Target, a bacteriocin immunity protein from a hydrothermal vent metagenome: MPTKESVEYEWETLIQRLRNREATTQELQETLALLLKYHAKVPKKLDEKYAELFLLLCNHPNTNKKLIIDFDKALERKNPDSVKAINKALMQGLNARG

Starting antibody Fv, with heavy (HC) and light (LC) chains each numbered sequentially: VH: QVQLVQSGAEVKKPGSSVKVSCKASGYTIEFHFTHWVRQAPGQGLEWIGYILPIKGKTEYNQKFKDKATITADESTNTAYMELSSLRSEDTAVYYCARIKDNSSYWGQGTLVTVSS VL: DIQMTQSPSTLSASVGDRVTITCSASSSISYVHWYQQKPGKAPKLLIYTTSNLQSGVPARFSGSGSGTEFTLTISSLQPDDFATYYCHQQINMLTTFGQGTKVEVK

Predicted structure:
Amino acid sequence: MPTKESVEYEWETLIQRLRNREATTQELQETLALLLKYHAKVPKKLDEKYAELFLLLCNHPNTNKKLIIDFDKALERKNPDSVKAINKALMQGLNARG
Amino acid sequence: QVQLVQSGAEVKKPGSSVKVSCKASGYTIEFHFTHWVRQAPGQGLEWIGYILPIKGKTEYNQKFKDKATITADESTNTAYMELSSLRSEDTAVYYCARIKDNSSYWGQGTLVTVSS
Amino acid sequence: DIQMTQSPSTLSASVGDRVTITCSASSSISYVHWYQQKPGKAPKLLIYTTSNLQSGVPARFSGSGSGTEFTLTISSLQPDDFATYYCHQQINMLTTFGQGTKVEVK
């Protein structure tokens, strides 16, 4: 039986927080910190989950340069073998930004 | 509204250089790819390269790697392309553009004429 | 690197004609975009992602294709359609244009 804390940190729960267009910059930062803590493993090949993550982050109304760059750098540090995949996802997310 | 406004036409001698500016309005260039494309008289479009300022990243068509240098100044929301060692075959209209899958915005073009 | 070859390079046509322009890629790609350019003007996006009309583009324009072969069709050519057309692809922001197809008055 999952605990309330376990359900709160599941991937889909955190992604829904990024899909919330009303999330504040601080709420985005908190969500990204949790993603780095519980879901930091990125495969060498571009993962569809992380491609969506960067799309949501880069296109959120309350995102900014610091949030995007700090998250990218932290994720790359945790995944030295997947830096190419992470950069590709980031560049695709930025290319979708209006 | 998104708009790209380029610097005016240039007439240059062979061996000199030129720097073309591309000022963006309606968006912040820092988060977007700014492309440069040239078109020689009566010819097609040739991609030169892009800059993505947030990452400090540039990419070039191999043909232009030793010819063009693309930069950006986020404080003035302006991209630049410098062409070095100009030759007569560098005579062309040069465009800056924000090119995406479902939208594109182009500057008005800058004619660079290289002649003796 | 992807090479894009358009056919024909020049096409003479009359108002009312059905016009078809082809674009061949050197290897399989997911989609192409189509641009229209008139003399002295920057290119204008007509069709994105193979078959989607850009806002404000007349319904006489259509696009299709997959893999290495793509087409732009103008069902009934109008005076405003005499222009040069380019196919375009972009992979990881690395951009390639076809050499262009000039559609001119017969």

Every structure and binding outcome here is a computational prediction, not a measurement.

## Mutant 1

Problem: Is binding preserved with HC F31L and HC Y50W?

Solution: Yes, it is predicted to be essentially preserved, and the starting sequence remains the working design. HC F31 lies against target I68 and R97, whereas leucine meets K65, I68, I69 and L94. Tryptophan rests on target M91, which HC Y50 only grazes. HC K100 gains a hydrogen bond to the target's L94 backbone while HC H32 loses one to target G98, so gains and losses may cancel.

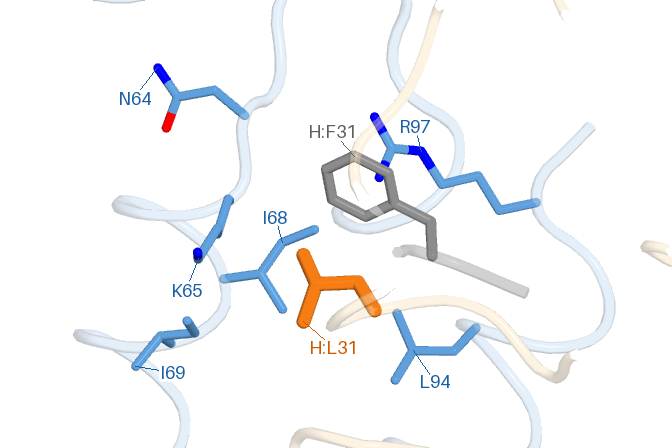
HC F31L, with the old side chain gray, the new one orange and target residues including K65, I68, L94 and R97 blue. Each close-up shows one of several predicted models, with close polar atoms joined by dashes; a bond that most other predictions lack is treated as absent in the text.

## Mutant 2

Problem: Do HC F33L and HC K55R strengthen binding?

Solution: No, predicted binding gets much weaker. HC F33 normally covers target M91 and N95, while HC K55 forms a salt bridge with target D72, hydrogen-bonds to N87 and touches L90. The mutant cannot be placed reliably on the target, so its contacts are unknown, and neither change can be blamed alone.

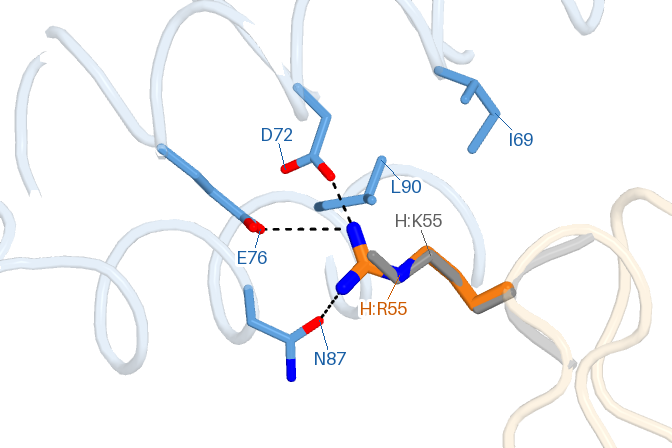
HC K55R, shown with target D72, E76, N87 and L90.

## Mutant 3

Problem: Would you expect HC F31L alone to loosen the antibody's hold?

Solution: No, it tightens the modelled hold and enters the working design. Leucine leaves phenylalanine's partners, target I68 and R97, for K65. HC H32 loses target G98, but HC K55 gains a salt bridge to target E76, and HC F33 and HC K100 both engage target L94. The smaller side chain may let neighboring loops settle better. By comparison, HC Y50W appears to cancel this benefit in mutant 1.

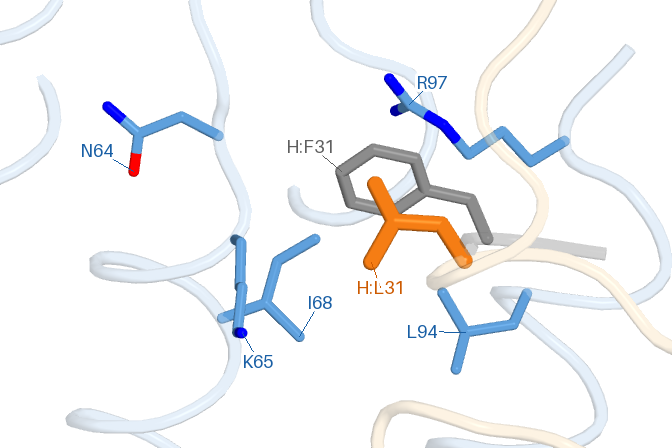
HC F31L, shown with target K65, I68, L94 and R97.

## Mutant 4

Problem: Would a mutant with HC L31S and HC I99G bind more weakly than the working design, or more strongly?

Solution: Much more weakly, the prediction says. Serine gives up leucine's packing against target K65 and only skims L94 and R97, while glycine loses a faint contact with target N95. The HC K55 bridge to target E76 and the HC K100 bond to target L94 also disappear. Removing two hydrophobic side chains may leave the loops poorly supported.

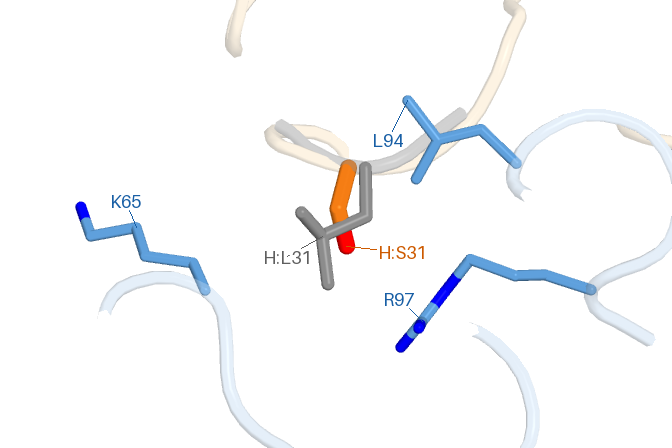
HC L31S, shown with target K65, L94 and R97.

## Mutant 5

Problem: Does binding survive HC Y50S and HC D101S?

Solution: No, it is predicted to fall sharply, and no dependable bound structure emerges. HC Y50 only brushes target M91, as HC D101 does target N95, so direct contacts do not explain a loss this large.

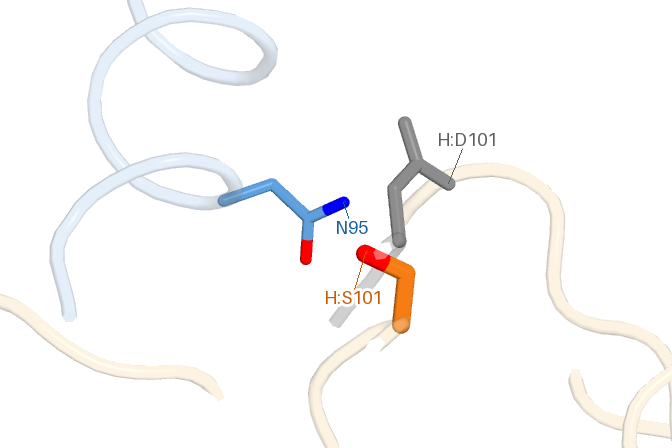
HC D101S, shown with target N95.

## Mutant 6

Problem: Do HC E30H and HC H32Y make binding stronger?

Solution: No, computed binding gets weaker. Histidine still leans on target K65 but lacks glutamate's salt bridge to it. Neither residue at HC position 32 holds a steady target contact here. The lost charge pair is a plausible cause, though this mutant does not isolate it.

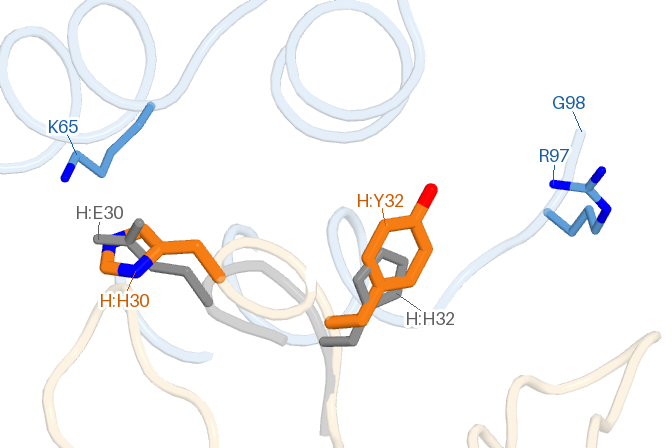
HC E30H and HC H32Y, shown with target K65, R97 and G98.

## Mutant 7

Problem: Would you expect HC L31F and LC M93G to loosen the hold?

Solution: Yes, the predicted hold loosens greatly, leaving no trustworthy arrangement to inspect. The first change undoes the helpful leucine beside target K65. The second removes a side chain that lies across target M91 and N95, which may compound the damage.

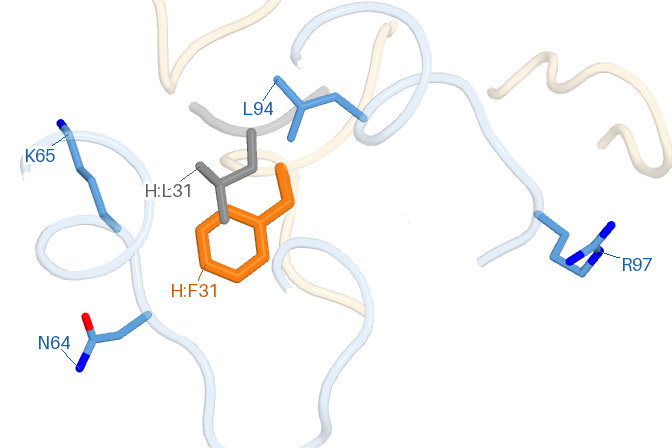
HC L31F, shown with target K65, L94 and R97.

## Mutant 8

Problem: Would HC L31F with HC I54R give weaker or stronger binding than the working design?

Solution: Far weaker binding is expected, and the mutant's position on the target is uncertain. Besides reversing the leucine next to target K65, it replaces HC I54, which nestles against target K65, I68 and I69. Arginine may be ill suited to two hydrophobic residues and another positive charge.

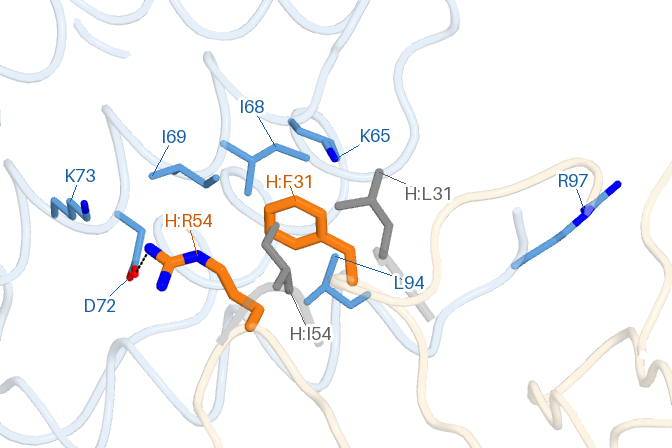
HC L31F and HC I54R, shown with target K65, I68, I69, D72 and L94.

## Mutant 9

Problem: Is binding preserved with HC E30L and LC M93D?

Solution: No, predicted binding is reduced. Leucine still touches target K65 but cannot form the salt bridge. Aspartate barely reaches target M91, where methionine covers both M91 and N95. The hydrogen bond from LC Q90 to target N95 is among the other losses. Either lost charge pairing or poorer packing could be responsible.

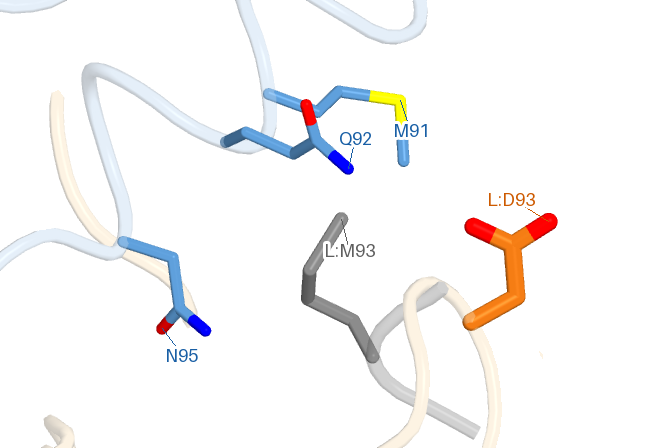
LC M93D, shown with target M91, Q92 and N95.

## Mutant 10

Problem: Does HC H32Y alone strengthen binding?

Solution: No, modelled binding stays about the same, and the change is not kept. Histidine has no stable contact here, while tyrosine rests on target R97 and hydrogen-bonds to the G98 backbone. Losing the HC K100 bond to target L94 may offset that gain. This result points to HC E30H as the likelier liability in mutant 6.

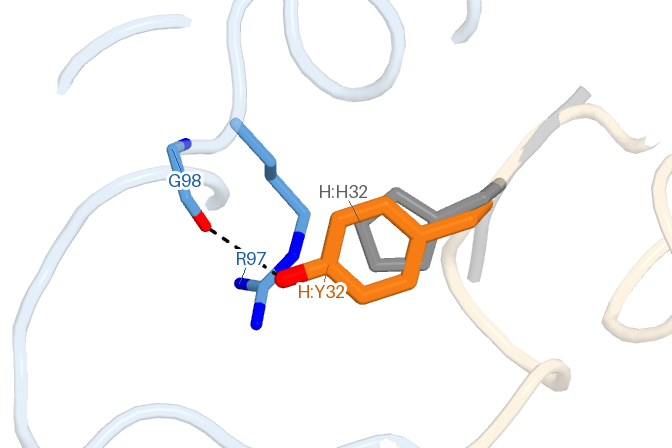
HC H32Y, shown with target R97 and G98.

## Mutant 11

Problem: Would you expect LC M93S to loosen the hold?

Solution: Yes, the computed hold loosens. Methionine spans target M91 and N95, but serine scarcely reaches N95. LC Q90 also loses its bond to target N95, and HC K55 its bridge to target E76. This single change suggests that the site needs a sizeable nonpolar side chain.

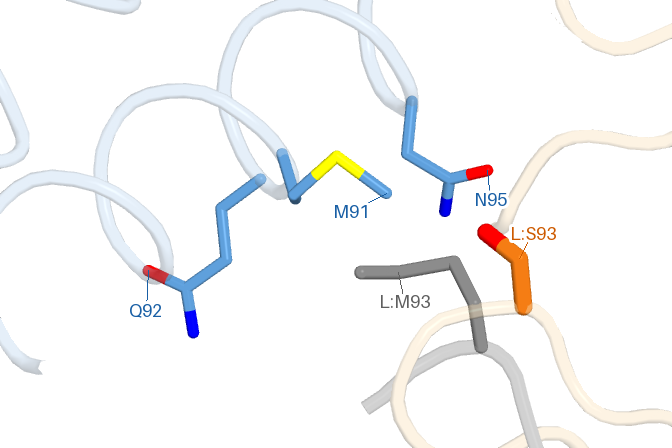
LC M93S, shown with target M91, Q92 and N95.

## Mutant 12

Problem: Would the HC I54W mutant bind more weakly than the working design, or more strongly?

Solution: Probably neither: the predictions are roughly equal, so isoleucine stays. Tryptophan keeps target I69 and trades K65 and I68 for D72 and L94. HC L31 and HC L52 gain packing while HC K55 slips off target L90, which looks more like a rearrangement than a better fit.

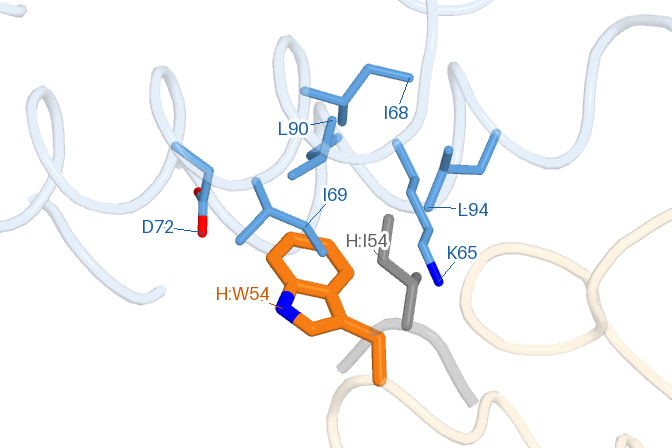
HC I54W, shown with target K65, I68, I69, D72 and L94.

## Mutant 13

Problem: Is binding retained with HC D101E and LC N92S?

Solution: Yes, it is predicted to be essentially unchanged, and neither change is adopted. Glutamate grazes target N95 just as aspartate does, and serine gives up only a marginal contact with target K88.

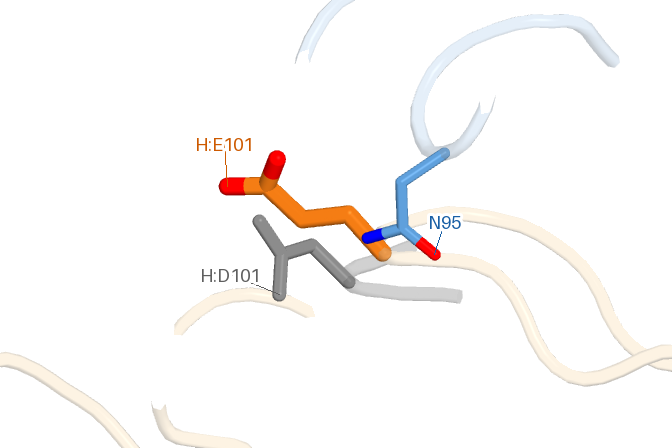
HC D101E, shown with target N95.

## Mutant 14

Problem: Do HC E30T and HC F33L strengthen binding?

Solution: No, predicted binding gets much weaker. Threonine stays against target K65 without the salt bridge. Leucine only skims target N95, where phenylalanine covers M91, L94 and N95. Both mutants containing HC F33L fare very poorly, suggesting that the broad ring matters, although neither tests it alone.

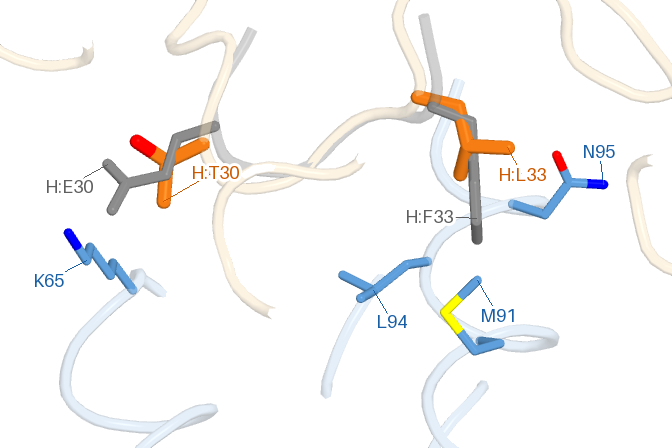
HC F33L and HC E30T, shown with target K65, M91, L94 and N95.

## Mutant 15

Problem: Would you expect HC K100T and LC M93F to loosen the hold?

Solution: No, they tighten the predicted hold, and both join the working design. Threonine exchanges lysine's bond to the target's L94 backbone for packing against N95. Phenylalanine keeps methionine's contacts with target M91 and N95 and adds Q92. That fits a preference for nonpolar bulk at LC position 93, though either change could supply the gain.

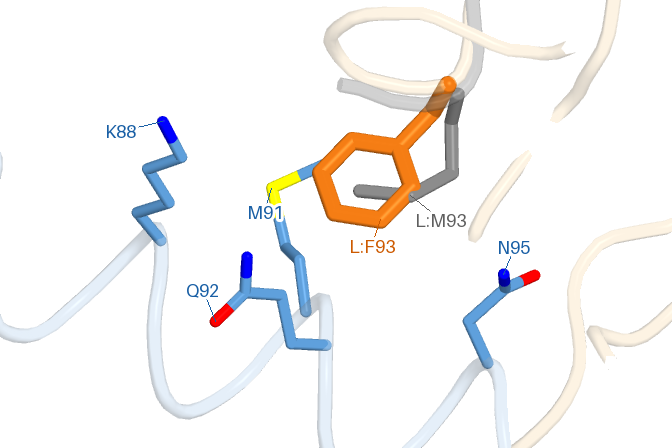
LC M93F, shown with target K88, M91, Q92 and N95.

## Mutant 16

Problem: Would HC I29F with HC N102T give weaker or stronger binding than the working design?

Solution: Stronger binding is expected, and both are carried forward. HC N102 only brushes target A96, whereas threonine hydrogen-bonds to the target's R97 backbone. HC T100 now bonds to that backbone too and lies against the same residue, which may secure the target's tail. Neither residue at HC position 29 steadily touches the target, so any effect there is probably indirect.

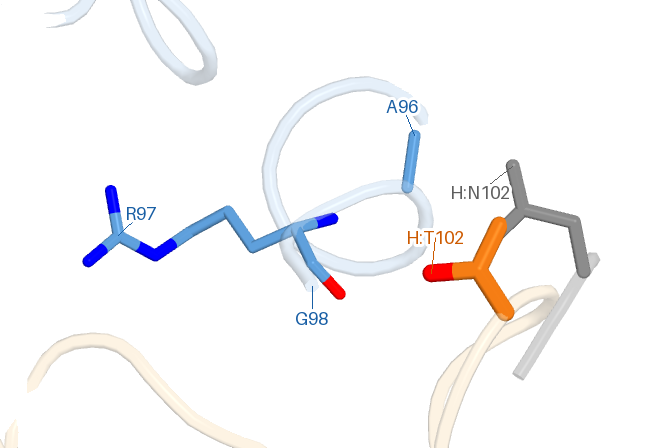
HC N102T, shown with target A96, R97 and G98.

## Mutant 17

Problem: Is binding preserved with HC E30S and HC H32Y?

Solution: It is predicted to be preserved and improved, so both enter the working design. Serine replaces the salt bridge to target K65 with a hydrogen bond. By now HC H32 already touches and hydrogen-bonds to target R97; tyrosine does both and adds a bond to the target's G98 backbone. This may outweigh packing lost elsewhere on target M91 and N95. Since HC H32Y is neutral in mutant 10, the gain could depend on serine or on the intervening changes.

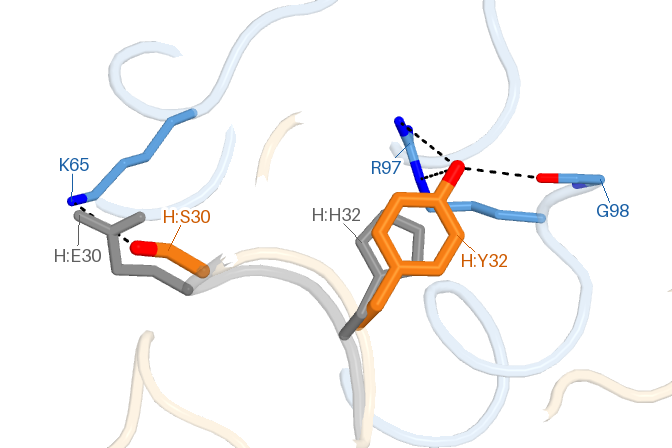
HC H32Y and HC E30S, shown with target K65, R97 and G98.

## Mutant 18

Problem: Does HC I54W strengthen binding in this working design?

Solution: No, computed binding gets weaker. Tryptophan keeps isoleucine's contact with target I69 and adds D72 and L90, but HC L31 loses target R97 and LC Q90 loses its bond to target N95. The bulk tolerated in mutant 12 may now shift the antibody away from useful contacts.

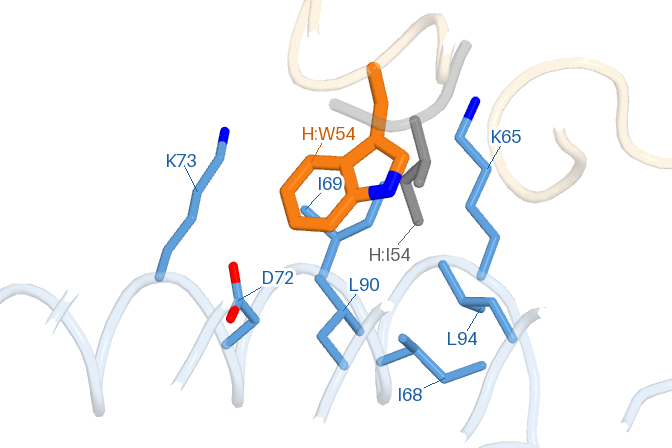
HC I54W, shown with target K65, I69, D72 and L90.

## What the target asks of a binder

The best design overall is mutant 17: VH: QVQLVQSGAEVKKPGSSVKVSCKASGYTFSLYFTHWVRQAPGQGLEWIGYILPIKGKTEYNQKFKDKATITADESTNTAYMELSSLRSEDTAVYYCARITDTSSYWGQGTLVTVSS VL: DIQMTQSPSTLSASVGDRVTITCSASSSISYVHWYQQKPGKAPKLLIYTTSNLQSGVPARFSGSGSGTEFTLTISSLQPDDFATYYCHQQINFLTTFGQGTKVEVK

It carries HC I29F, E30S, F31L, H32Y, K100T and N102T, plus LC M93F. Its interface is modelled with confidence, and its predicted binding is far better than at the start.

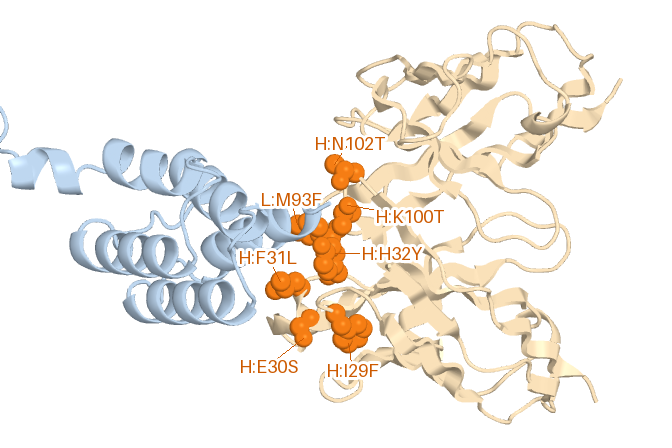
The whole final complex, with the target pale blue, the antibody pale orange and side chains that differ from the start as orange spheres.

The predictions favor nonpolar cover for the target's helices. Aromatic HC F33 and LC F93 lie over target M91 and N95, with HC Y50 also on M91. Medium-sized aliphatic HC L31, L52 and I54 share the patch formed by target I68, I69 and L94.

Around that core, they favor polar partners. Positive HC K55 pairs with target D72 and E76, small HC S30 and acidic HC E74 meet target K65, and HC D101 and LC Q90 hydrogen-bond to target N95. HC Y32, R98, T100 and T102 offer hydrogen bonds to the backbone of the target's tail at R97 and G98.

Single changes argue against serine at LC position 93, phenylalanine at HC position 31 and, in the final setting, tryptophan at HC position 54. Paired changes argue less directly against shrinking HC F33 or HC L31, replacing HC Y50, or putting a charge at HC position 54 or LC position 93. A larger side chain can add local contacts and still lower predicted binding, so each change is best judged across the whole interface.